# Fitting a minibinder to a Roadblock/LAMTOR2 protein

The surface this binder covers is a patchwork of helix, strand and loop, with greasy side chains lying among glutamates and threonines. It belongs to a Roadblock/LAMTOR2 domain-containing protein from Candidatus Lokiarchaeota.

Target sequence: MLNTMVEEKNITEKLETVLKRLLASNRDITIVIVTTMEGLPILSILPRGYDETRISAMVATLLSLSERTVVDMEIGVFKQIFIKGVDGYLLIFDAEPAVLAVSTTEKAKLGLVFLECERASHKISKILKK

The starting binder, a helical protein of 66 residues: DRRLALIAIILSQAYKHSIKPADAREILDKAMKRLGVTLKEVKDYLKKNADKFSAAKREYFRKVLQ

Every structure and outcome here is a model's prediction, and none comes from an experiment. Each mutant is built on the best design so far, called the baseline, and compared with it. Substitutions are always in the binder.

## The first and third helices

The first mutant pairs Leu6Glu with Ala14Phe, both in helix 1. The starting binder has no reliable placement on the target, so neither old residue has known partners. Were the binder to take on this pair, the predicted result would be a loss of binding. The mutant also fails to settle, leaving no contacts to explain why.

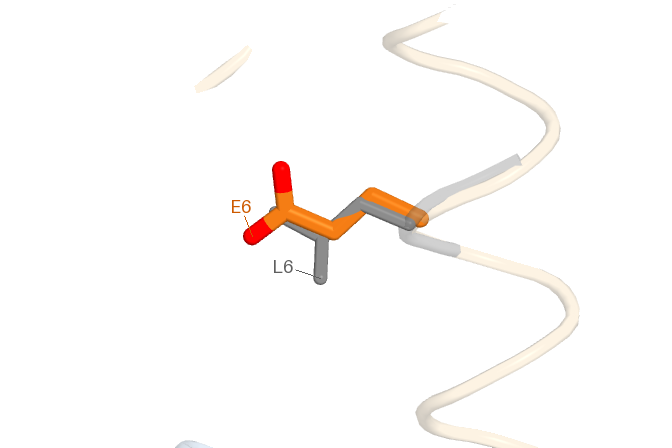
Leu6Glu, with no target residue near enough to draw; close-ups show old side chains in gray, new ones in orange and target residues in blue. Dashes in these pictures mark polar contacts in a single prediction; the text goes by what most predictions agree on, which may be fewer bonds.

Next come Gln13Leu in helix 1 and Tyr45Ile in helix 3, again with no known contacts beforehand. The computed verdict on binding is steady. Leu13 rests against the target's Leu40 and Ile42, while Ile45 finds no lasting partner. That hydrophobic match brings no net gain, and the starting design stays.

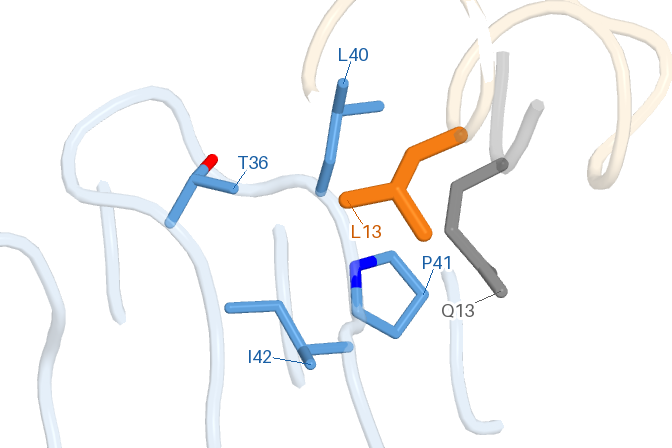
Gln13Leu beside the target's Thr36, Leu40, Pro41 and Ile42.

Arg2Leu and Lys52Phe replace positive charges in helices 1 and 3 of the same unplaced binder. This mutant is predicted to bind less strongly than the baseline. It has no dependable pose either, so the cause is unclear.

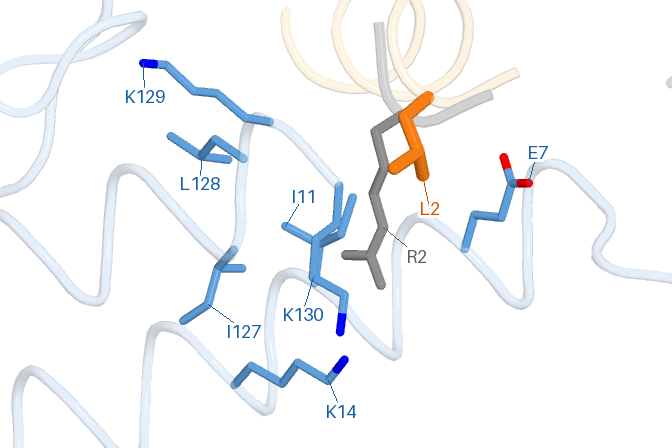
Arg2Leu near the target's Glu7, Ile11, Leu128 and Lys130.

Arg2Ala and Lys52His replace the same two residues, still without known partners. The pair improves predicted affinity and becomes the baseline. The binder now docks: Ala2 lies against the target's Lys130, and its backbone hydrogen-bonds to that residue's backbone and to Glu7. The binder's His52 touches the target's Met5. A small, uncharged residue at position 2 may let the backbone approach the target's lysine-rich end, though either substitution could be responsible.

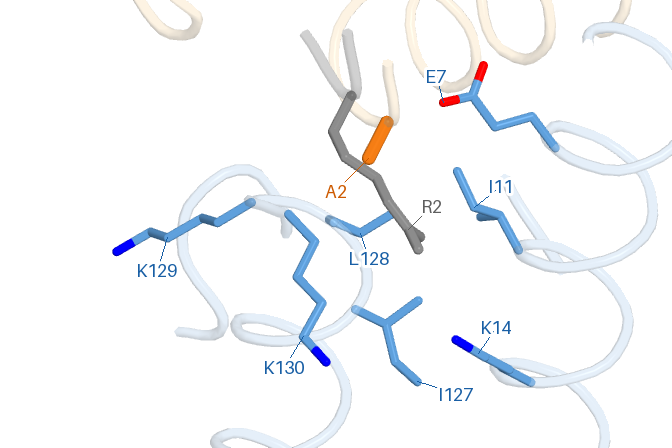
Arg2Ala near the target's Glu7, Ile11, Leu128 and Lys130.

## The face of helix 1 and its neighbors

Leu6Tyr and Ile9Lys sit a helical turn apart. Leu6 touches the target's Leu128, and Ile9 its Glu8 and Ile11. If both are made, the binder is expected to bind far better, so they are carried forward.

Tyr6 spans the target's Ile42, Pro97 and Leu128, while Lys9 lies along Ile42 and hydrogen-bonds to Thr12. Plausibly the ring covers more of this hydrophobic patch, and lysine offers both a greasy stem and a polar tip. Elsewhere, the binder's Arg3 and Ile27 gain contacts with the target's Lys129 and Thr36, while hydrogen bonds from Ala2 to Glu7 and from His17 to Glu52 disappear.

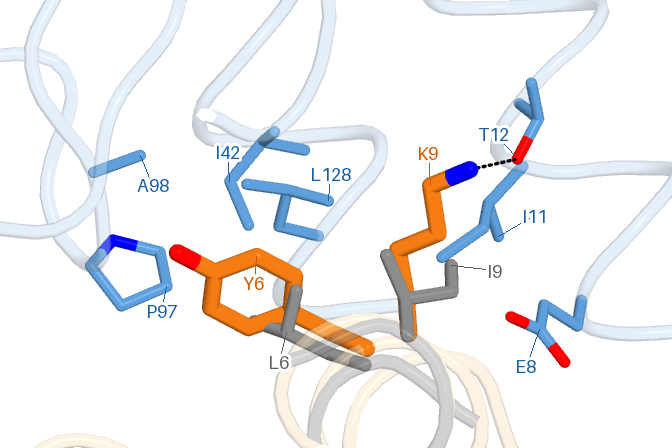
Leu6Tyr and Ile9Lys among the target's Thr12, Ile42, Pro97 and Leu128.

Ala5Gly and Ala8Lys alter two small residues: Ala5 rests on the target's Glu7 and Ile11, and Ala8 grazes its Glu8. Together they are predicted to make the binder neither tighter nor looser, and the baseline stands. Lys8 forms a salt bridge with the target's Glu8, but Gly5 only brushes its neighbors. Gain and loss may cancel, or the salt bridge may be worth little.

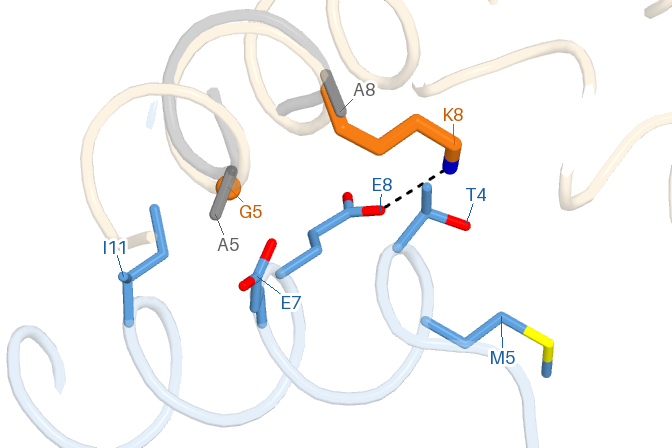
Ala5Gly and Ala8Lys facing the target's Glu7, Glu8 and Ile11.

Lys9Met comes with Lys57Phe in helix 4. Lys9 contacts the target's Thr12 and Ile42, whereas Lys57 has no regular partner. Taking on both would weaken binding in the model. Met9 shifts to the target's Glu8 and Ile11, with a backbone hydrogen bond to Glu8, and the binder's Ala5 loses Ile11. Since Phe57 makes no lasting contact, the likelier cause is methionine's lack of a polar tip for Thr12.

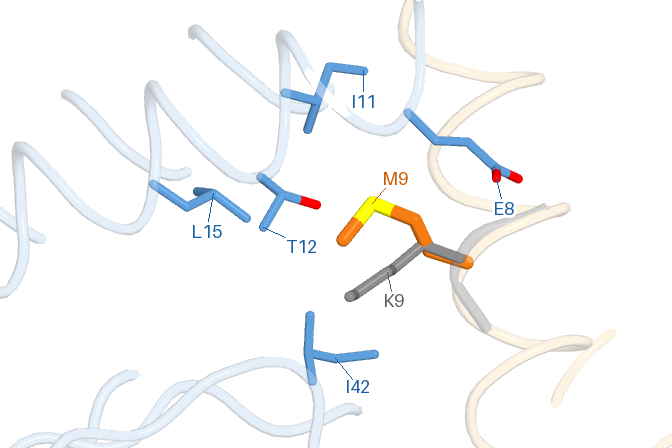
Lys9Met near the target's Glu8, Ile11, Thr12 and Ile42.

## Around the target's N-terminal end

Phe53Tyr changes a loop residue that skims the target's Glu8, and Lys57Arg changes one with no stable contact. The predicted verdict is no real change, so neither is kept. Tyr53 meets the target's Thr4 and hydrogen-bonds to Glu8, the binder's Asn49 also bonds to Thr4, and Arg57 stays unengaged. Such bonds may do little more than replace bonds to water.

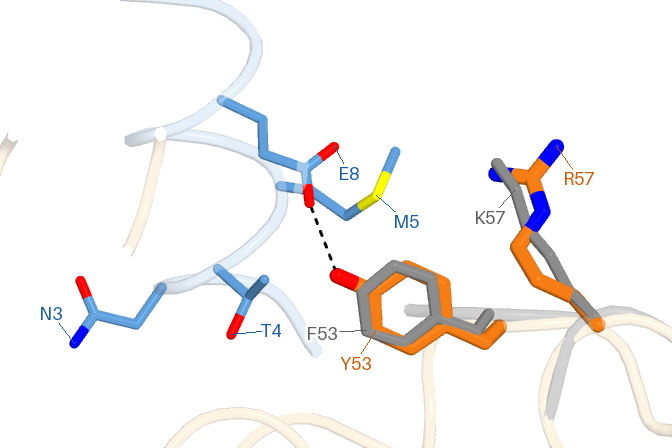
Phe53Tyr and Lys57Arg, with the target's Asn3, Thr4, Met5 and Glu8.

Ala8Leu and Phe53Leu both replace residues at the fringe of the target's Glu8. This mutant is computed to bind about as strongly as the baseline, which remains. Leu8 leans on the target's Thr4 and Glu8, while Leu53 drops out of steady contact. This edge of the interface seems to tolerate quite different side chains.

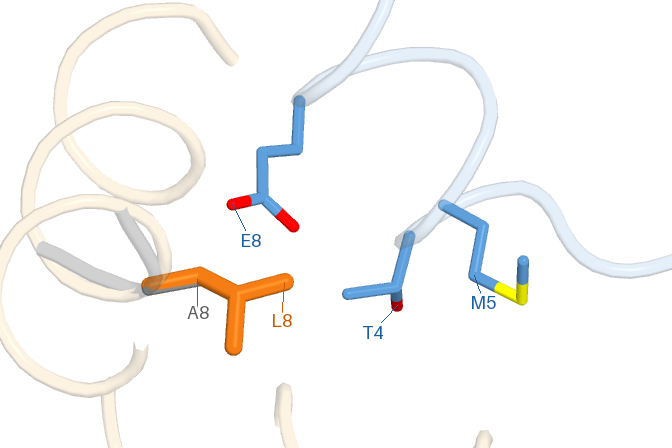
Ala8Leu beside the target's Thr4, Met5 and Glu8.

## Across the target's strands and loops

Tyr6Leu is paired with His52Phe. Tyr6 covers the target's Ile42, Pro97 and Leu128, and His52 touches its Met5. The pair sharply weakens predicted affinity. Leu6 keeps Pro97 and Leu128 but misses Ile42, and the binder's Arg3, Ile27 and Arg34 lose contacts too. Phe52 reaches the target's Met1 and Met5. Leucine may be too short to bridge the patch, although Phe52, present in an earlier setback, could share the blame.

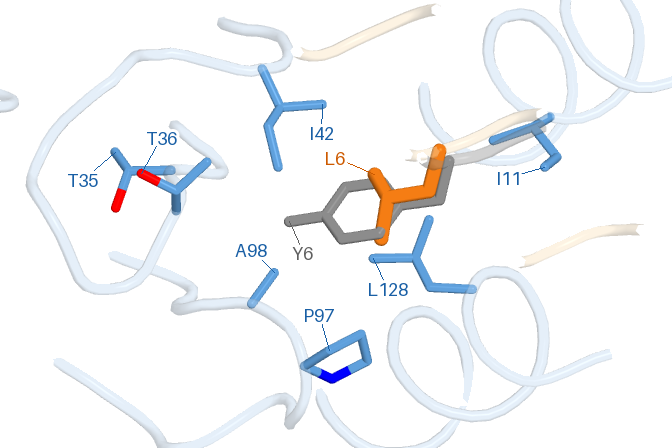
Tyr6Leu among the target's Ile11, Ile42, Pro97 and Leu128.

Lys9Gly and Gln13Asp change adjacent turns of helix 1. Lys9 engages the target's Thr12 and Ile42, while Gln13 lies over Leu40 and Ile42 and hydrogen-bonds to the backbone of Pro41. With both made, the binder is expected to bind far worse, and it no longer docks reliably. Glycine removes a side chain and tends to loosen helices; aspartate brings charge to a greasy surface and cannot donate glutamine's hydrogen bond. Either could be damaging.

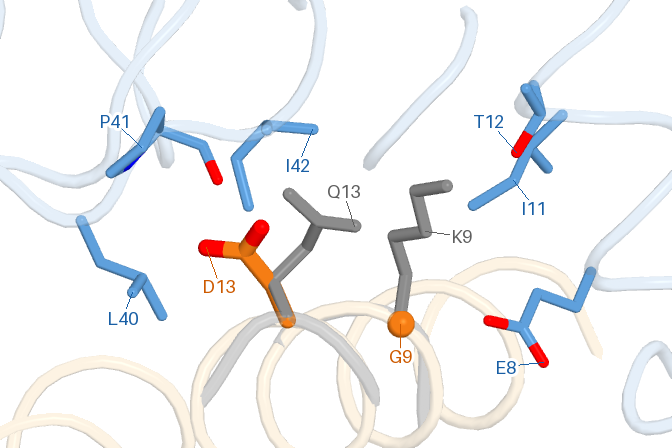
Lys9Gly and Gln13Asp, with the target's Thr12, Leu40, Pro41 and Ile42.

Ile10Leu in helix 1 accompanies Lys30Arg in helix 2. The old residues rest on the target's Thr36 and Glu38, respectively. The pair is predicted to make a much looser binder, and the pose changes. Leu10 now meets the target's Glu38 and Leu40, while Arg30 touches Glu38 and Ala60 and bonds to the Glu38 backbone. These contacts do not reveal which substitution moves the binder, but chemically similar residues need not be interchangeable.

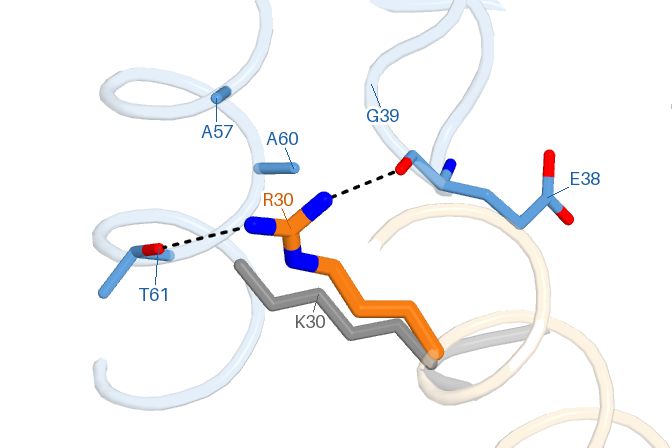
Lys30Arg near the target's Glu38, Gly39, Ala60 and Thr61.

Ala2Ile and Tyr6Trp enlarge the residue against the target's Lys130 and the one over its Ile42, Pro97 and Leu128. Adopting both would bring a large predicted loss of binding. Trp6 adds the target's Ala98 and Ile2 adds Ile11 and Leu128, but the backbone hydrogen bond to Lys130 goes. The binder's Arg3, Ala5 and His17 also lose contacts. The extra bulk may lever helix 1 out of position.

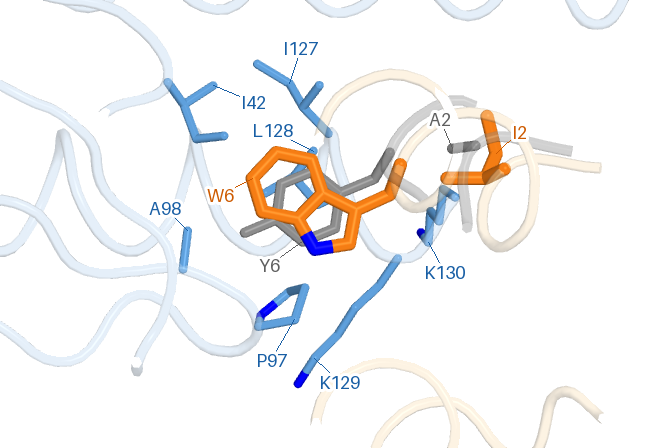
Ala2Ile and Tyr6Trp against the target's Ile42, Pro97, Leu128 and Lys130.

## Helix 2 and the edges of the interface

Lys30Tyr and His52Thr replace the residues touching the target's Glu38 and Met5. The modelled verdict is much worse binding, with no trustworthy pose. Losing a positive charge beside Glu38 might matter, but arginine kept that charge in another poor mutant. Lysine's particular shape, or the loss of His52, could be the issue.

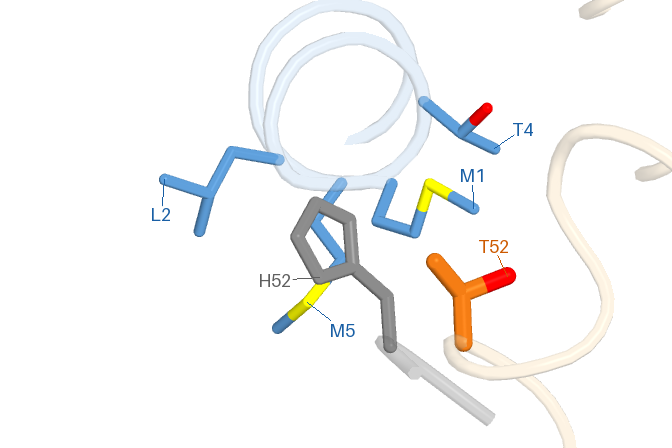
His52Thr near the target's Met1, Leu2, Thr4 and Met5.

Ala31Asn in helix 2 comes with Phe53Tyr. Ala31 has no consistent partner, and Phe53 just reaches the target's Glu8. This mutant is predicted to bind more strongly and becomes the baseline. Asn31 hydrogen-bonds to the target's Glu38, and Tyr53 to its Glu8. Because Tyr53 brought no gain alongside Arg57, the amide of Asn31 is the likelier contributor, though it is never tested alone.

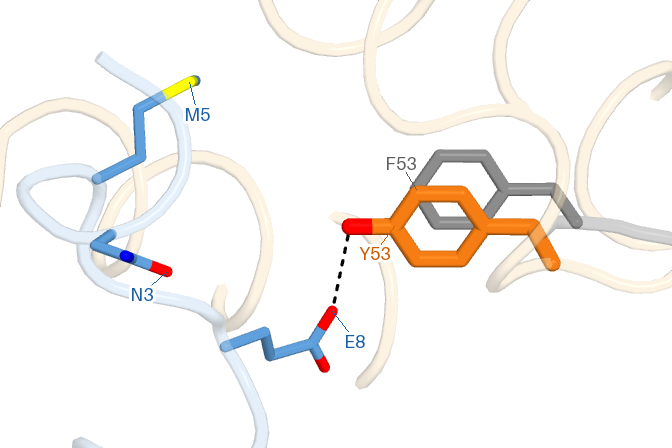
Phe53Tyr beside the target's Asn3, Met5 and Glu8.

Arg3Asn and Asn31Arg exchange residue types. Arg3 lies against the target's Lys129, and Asn31 bonds to its Glu38. The exchange greatly weakens computed affinity. Asn3 bonds to the backbone of the target's Lys130 and Arg31 forms a salt bridge with Glu38, but the binder's Arg34 loses both its own bridge to Glu38 and its contact with Met37. The two arginines may compete for one carboxylate, and losing Arg3's packing may add to the cost.

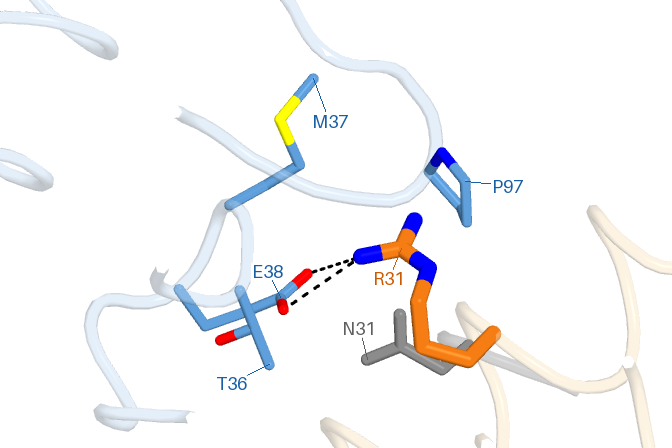
Asn31Arg near the target's Thr36, Met37, Glu38 and Pro97.

## What this target wants

The best design carries Arg2Ala, Leu6Tyr, Ile9Lys, Ala31Asn, Lys52His and Phe53Tyr. It has a confidently modelled interface and is predicted to bind far better than the start.

Its sequence: DARLAYIAKILSQAYKHSIKPADAREILDKNMKRLGVTLKEVKDYLKKNADHYSAAKREYFRKVLQ

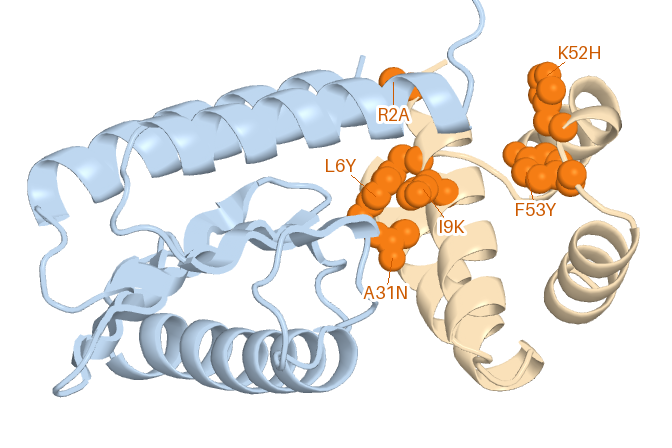
The final complex, with the target in pale blue, the binder in pale orange and side chains that differ from the start as orange spheres.

The predictions favor an interface built on helix 1. Tyrosine at binder position 6 covers the target's Ile11, Ile42, Pro97 and Leu128. Long side chains with polar tips suit positions 9 and 13, where lysine and glutamine lie across Ile42 and hydrogen-bond to Thr12 and the Pro41 backbone. A small residue at position 2 allows backbone pairing with the target's Lys130.

On helix 2, they favor surrounding the target's Glu38 with the binder's Lys30, Asn31 and Arg34. Ile10 and His52 are worth keeping, while positions 8 and 53 look permissive.

The changes to avoid, all judged in pairs, are bulk at position 2, leucine or tryptophan at 6, removal of Lys9's polar tip, aspartate at 13, replacement of Lys30 and arginine at 31. In these models, a new contact often fails to pay when it disturbs those already in place.